The starting design is a 90-residue minibinder aimed at AFR556Wp from Eremothecium.

Target sequence, possibly one domain of the protein: MLRNCLSRGVFVRRFGTPAPKVYQLEEIRRLVRQPAADKVLVDVREPAELRECKLPNAINLPLKTYPAALSLSEEEFKKVFGIDKPSPEKELIFFCQAGVRAEAAQDLANSYGYEKTAVWPGSMKEWLAHGGGENV

Starting binder: DDDVEYTPEEQKKLAKKHRKDIPKLEKFAKKELAKFRAAPKGSKERRRIEARIVQALIDLYLDVMLLSKDLEVKERMRRLAIRFFRLLRQ

Structure prediction before any mutation:
Amino acid sequence: MLRNCLSRGVFVRRFGTPAPKVYQLEEIRRLVRQPAADKVLVDVREPAELRECKLPNAINLPLKTYPAALSLSEEEFKKVFGIDKPSPEKELIFFCQAGVRAEAAQDLANSYGYEKTAVWPGSMKEWLAHGGGENV
Amino acid sequence: DDDVEYTPEEQKKLAKKHRKDIPKLEKFAKKELAKFRAAPKGSKERRRIEARIVQALIDLYLDVMLLSKDLEVKERMRRLAIRFFRLLRQ
Repeated sequence: MLRNCLSRGVFVRRFGTPAPKVYQLEEIRRLVRQPAADKVLVDVREPAELRECKLPNAINLPLKTYPAALSLSEEEFKKVFGIDKPSPEKELIFFCQAGVRAEAAQDLANSYGYEKTAVWPGSMKEWLAHGGGENV
Repeated sequence: DDDVEYTPEEQKKLAKKHRKDIPKLEKFAKKELAKFRAAPKGSKERRRIEARIVQALIDLYLDVMLLSKDLEVKERMRRLAIRFFRLLRQ
């Protein structure tokens, strides 16, 4: 728990940031099977990581290579990524290999005006540990 | 990348490195933020300065969050990043 047990004056961390919305594995499985028009799965791993295994119907916004991807104009985004830039009205659900990058990506997306954001903390590690989409 | 394991001695060195790097990043980001605010809104110069700040923040953020087990260092890094992300939205 990062919440400091000390209740004295100056804290390094402020607790004004809302807790992120969290998706569980089964909710992700449902979205993979039946994509929702108002939700976008966002894989923030680097492209080399996707060559081994990737989630169907997710877009890839590599956090290390392109941290400011969502600051691009719609035209620039389309040119760079080959897909339409997600509308700020859609919910962006971030995931990576083990969840850490997804939390960073959410914080950054919020700064670019994407207020409907969530994370899947289990990410690809959880997906692979539980048979992915094909064992069922 | 997400499953790196360091020995206790490596963690001690890493925490020392991060405690030095975070204030350096903050100093850099403050200087660049002043240049960012001085640049005309919508200009290529302003976007280039923003990209430099965001890249530096993300690089250390990920280094800390993926590698460190020091909760105070992690909290400090996350708060620093969020503060500057917010300041860059002006």

The binder sits with its second and third helices against the target. On helix 2, V54, I58 and L62 cover a largely nonpolar patch formed by the target's L63, P67 and L108, while Q55 hydrogen-bonds to the backbone of target K64. On helix 3, I82, F85 and R89 follow the target helix running from D107 to Y112. Target D107 takes a hydrogen bond from binder Y61 and forms a salt bridge with binder R78.

Every structure and every effect on binding here is computed, not measured in an experiment. Each design is made from the best one so far, called the reference, and compared with it. Swaps are always in the binder.

## Position 82

I82, on helix 3, rests against target D107. If we introduce I82→V, should we expect the binder to improve?

No, expect no meaningful change. Valine still reaches D107, so the methyl group it lacks seems to add little. The starting design remains the reference.

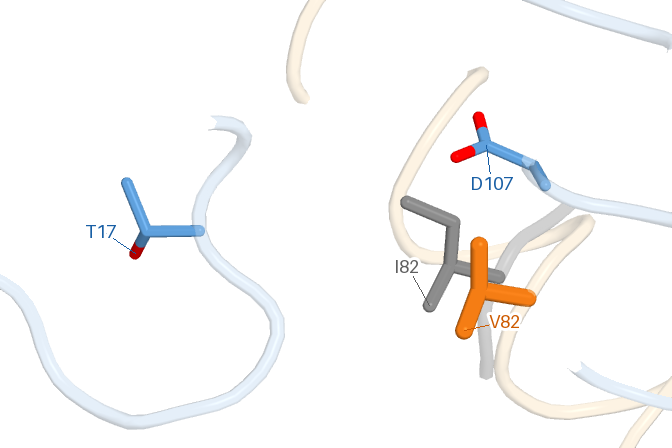
I82→V beside target T17 and D107, with the old side chain gray, the new one orange and target residues blue. Dashes in these pictures mark polar contacts in a single prediction; only those that persist from model to model count as bonds in the text.

## Positions 75 and 89

On helix 3, E75 grazes target F15, and R89 lies against target S111 and Y112. Are E75→D and R89→K together favorable for binding?

The prediction is neutral, and neither swap is kept. D75 brushes R14 instead, while K89 holds S111 but lets go of Y112. Both swaps preserve charge, which may be why the pair is tolerated.

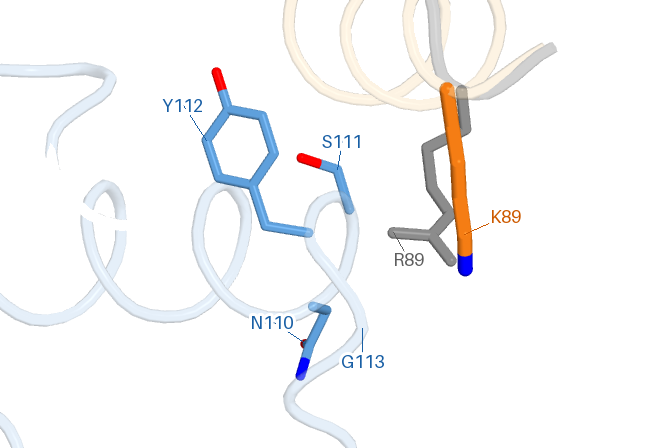
R89→K with target N110, S111, Y112 and G113.

## Position 62

L62, on helix 2, contacts target L63 and R101. Suppose we make L62→I. Is binding predicted to drop?

No, it is predicted to rise, and this design becomes the reference. I62 keeps R101 and gives up L63, so added contacts do not explain the gain. Isoleucine branches closer to the backbone, and that shape may fit more comfortably here.

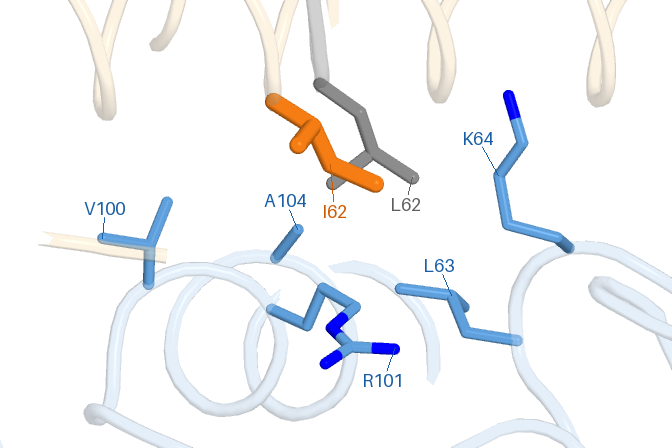
L62→I among target L63, K64, V100, R101 and A104.

## Position 78

R78, on helix 3, forms a salt bridge with target D107. Should R78→H count as a downgrade from the reference?

Yes, a predicted downgrade, so R78 stays. H78 meets target F11 and F15 and hydrogen-bonds to T17, but the bridge is gone. Elsewhere, binder E50 gains a hydrogen bond to target Y112, and binder D3 loses a salt bridge with target K125. A shorter, mostly uncharged histidine probably cannot replace arginine as a partner for D107.

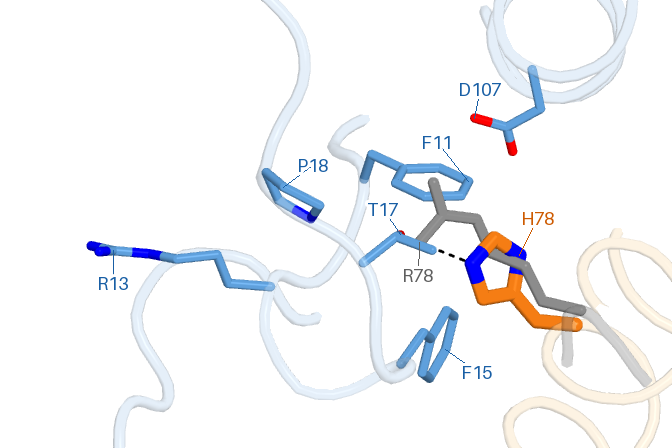
R78→H with target F11, R13, F15, T17, P18 and D107.

## Positions 58 and 85

I58, on helix 2, touches target L63 and L108, and F85, on helix 3, covers target D107, L108 and S111. With I58→V and F85→Y, should we expect an improvement?

No, expect a decline, and the pair is discarded. V58 no longer reaches L108, and Y85 loses S111. Binder Y61 also loses its hydrogen bond to D107, although binder E50 gains one to Y112. Thinner nonpolar cover or an awkward new hydroxyl could be responsible, but the two cannot be separated.

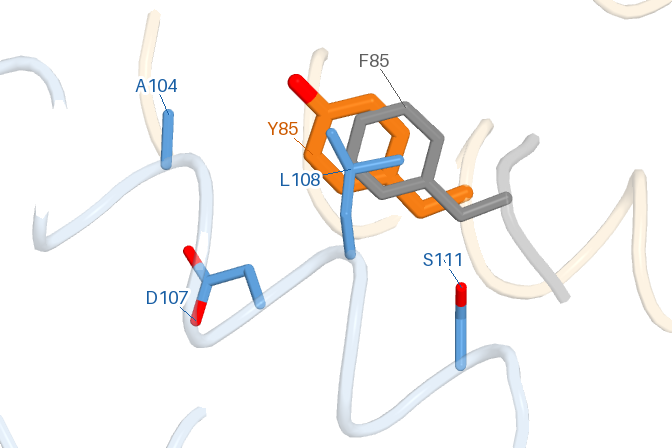
F85→Y with target A104, D107, L108 and S111.

## Position 62 again

The reference's I62 leans on target R101. Is I62→V a favorable change?

It is predicted to be neither favorable nor harmful, so I62 stays. Valine maintains the R101 contact. Like isoleucine, it branches at its first side-chain carbon, which suggests that this shape matters more than one extra methyl group.

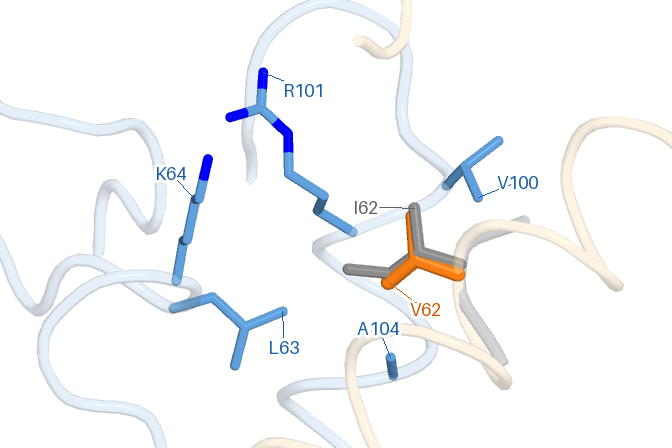
I62→V among target L63, K64, V100, R101 and A104.

## Positions 59 and 86

D59, on helix 2, only skims target K64, and R86, on helix 3, only skims target S111. Assume we make D59→N and R86→H. Is binding predicted to fall?

No, it is predicted to rise, and both swaps enter the reference. N59 still just skims K64, while H86 settles against S111. Binder R89 loses a hydrogen bond to the S111 backbone. A compact ring may suit that small serine better than a long, flexible arginine does, but neither swap is tested alone, so the credit belongs to the pair.

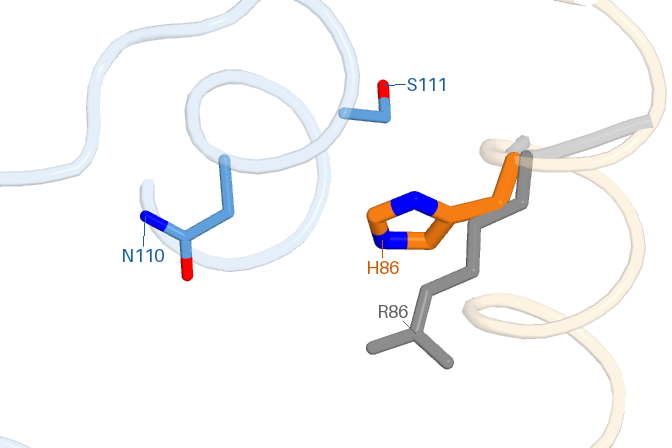
R86→H beside target N110 and S111.

## Positions 82 and 89

In the reference, I82 touches target T17 and D107, and R89 touches target S111 and Y112. Is a design with I82→R and R89→K a step down?

Yes, a large predicted step down, and it is set aside. R82 keeps the old contacts and adds salt bridges to E103 and D107, while K89 hardly reaches S111. However, binder R78 loses its bridge to D107, Y61 no longer lies against D107, and H86 leaves S111.

The new arginine may compete with the existing partners of D107. The earlier tolerance of K89 points toward R82 as the cause, though that design had other differences.

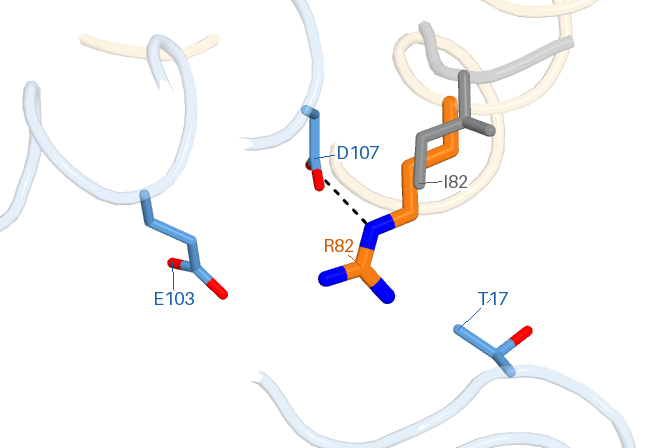
I82→R with target T17, E103 and D107.

## Position 66

L66, on helix 2, rests on target V100. If we introduce L66→N, should the binder improve?

No, expect about the same binding, and L66 stays. Asparagine still touches V100. Since a polar residue serves as well, this contact probably depends little on burying nonpolar surface.

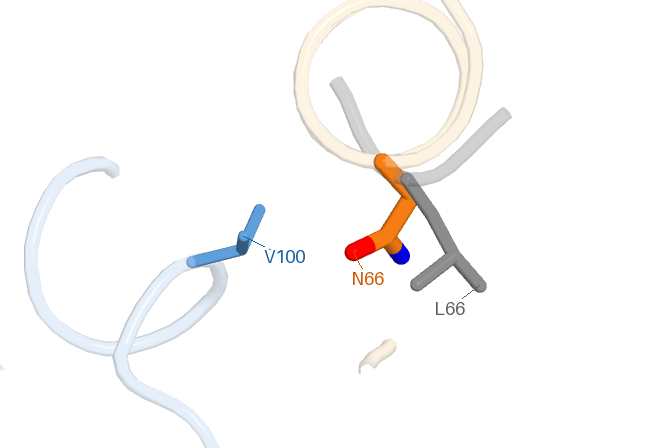
L66→N beside target V100.

## Positions 47 and 89

R47, on helix 2, forms a salt bridge with target E76, and R89 lies along target S111 and Y112. Do R47→G and R89→Q favor binding?

The predicted effect is neutral, and the reference is unchanged. G47 has no lasting contact with the target, while Q89 keeps both neighbors. Unless the swaps offset each other, the E76 bridge is dispensable and position 89 needs no positive charge.

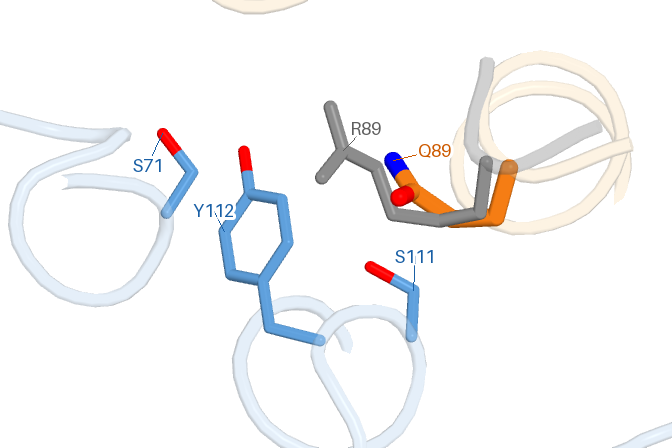
R89→Q with target S71, S111 and Y112.

## Position 60

L60, on helix 2, makes no consistent contact with the target. If we make L60→Q, is binding predicted to weaken?

No, it is predicted to stay level, and the swap is not kept. Q60 does not engage the target either, which probably explains the indifference.

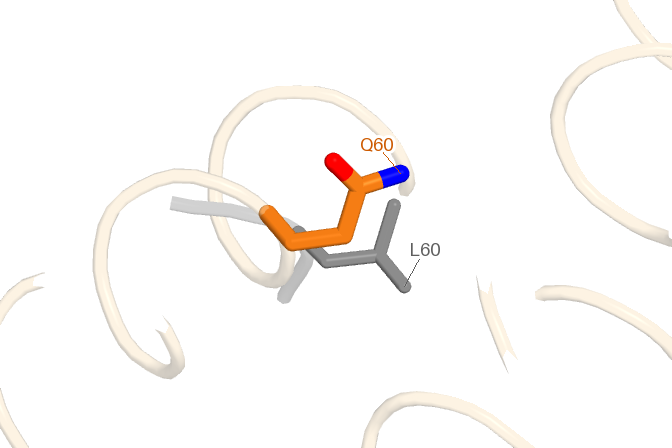
L60→Q, with no target residue near enough to be shown.

## Position 85

The ring of F85 lies over target D107 and L108. Should F85→H be considered a downgrade?

Yes, a severe one in the prediction, so F85 stays. The model cannot place this binder with confidence, leaving no new contacts to read. Histidine is smaller and more polar than phenylalanine, and probably makes a poor cover for L108.

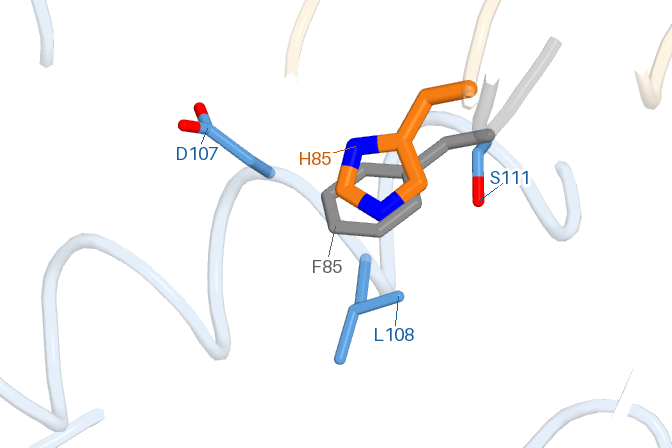
F85→H with target D107, L108 and S111.

## Position 61

Y61, on helix 2, lies against target A104 and D107 and hydrogen-bonds to the latter. Should we expect Y61→W to improve the binder?

No, expect a steep decline, and Y61 stays. Tryptophan touches the same residues, but the hydrogen bond disappears and the binder shifts. Binder I58, M65 and F85 pick up target P67, V100 and S111 respectively, while H86 loses S111 and R89 loses Y112. The bulkier ring, lacking tyrosine's hydroxyl, seems to force a poorer fit.

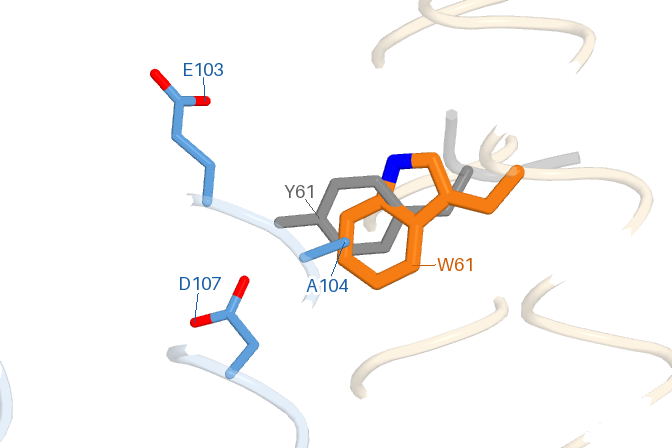
Y61→W with target E103, A104 and D107.

## Position 62 with a ring

I62 sits against target R101. Would I62→W be favorable?

No, it is predicted to be strongly unfavorable, and it is dropped. No reliable binding arrangement emerges. A site that accepts leucine and does better with isoleucine or valine probably has no room for a large double ring.

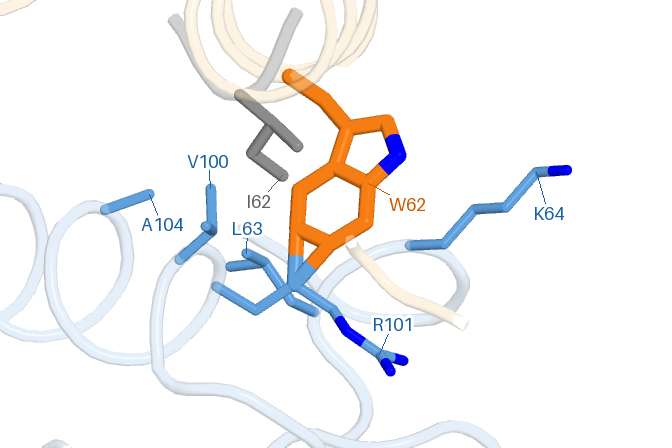
I62→W among target L63, K64, V100, R101 and A104.

## Position 50

E50, on helix 2, makes only glancing contact with target S71 and Y112. Assume we introduce E50→S. Is binding predicted to drop?

Yes, it is predicted to drop sharply, so E50 stays. Serine makes no stable target contact, and the binder moves, with Y61 no longer resting on D107 and H86 losing S111. The faint contacts of E50 do not explain so large an effect.

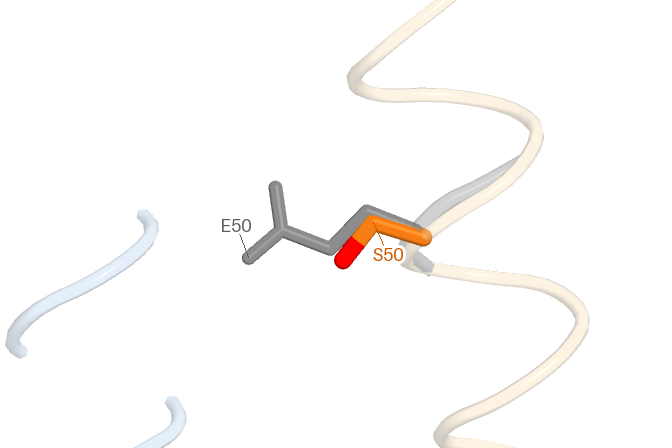
E50→S, with the old binder laid onto the new pose and no target residue close enough to be drawn.

## Positions 61 and 79

Y61 touches target A104 and D107 and hydrogen-bonds to D107, while R79, on helix 3, lies against target F15. Are Y61→Q and R79→L a downgrade?

Yes, a predicted downgrade, and neither is kept. Q61 retains only A104, and L79 has no regular target contact, though binder M65 gains target E103. Losing the bond to D107 fits the tryptophan result, but losing F15 may contribute too.

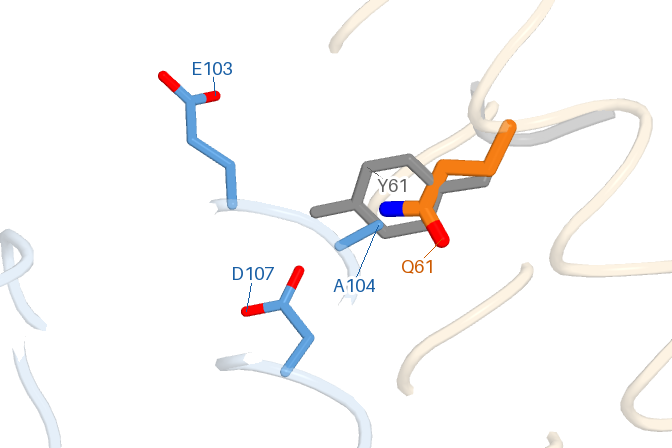
Y61→Q with target E103, A104 and D107.

## What this target wants

The best design carries D59→N, L62→I and R86→H. It is predicted to bind far better than the start, with a confidently modelled interface.

Final binder: DDDVEYTPEEQKKLAKKHRKDIPKLEKFAKKELAKFRAAPKGSKERRRIEARIVQALINLYIDVMLLSKDLEVKERMRRLAIRFFHLLRQ

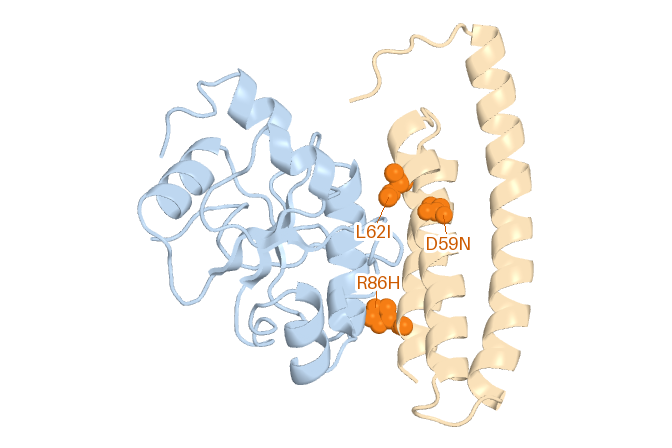
The whole final complex, with the target pale blue, the binder pale orange and side chains that differ from the start as orange spheres.

The predictions favor an interface built around the target's D107 and L108. For D107, they favor tyrosine at binder position 61 and arginine at 78, with a modest nonpolar residue, isoleucine or valine, at 82. For L108, they favor phenylalanine at 85, and retaining I58 is the cautious choice. Binder V54 and Q55 hold the neighboring target loop but are untested.

Against target R101, position 62 does best with isoleucine or valine. N59 and H86 are favored as a pair, and E50 is worth keeping although its role is unclear. Positions 60 and 66 accept polar residues, and 47, 75 and 89 appear tolerant, on the evidence of paired swaps.

The predictions argue against tryptophan at 61 or 62, histidine at 78 or 85, and serine at 50. They also caution against crowding D107 with another arginine, since new salt bridges can come at the expense of contacts already in place.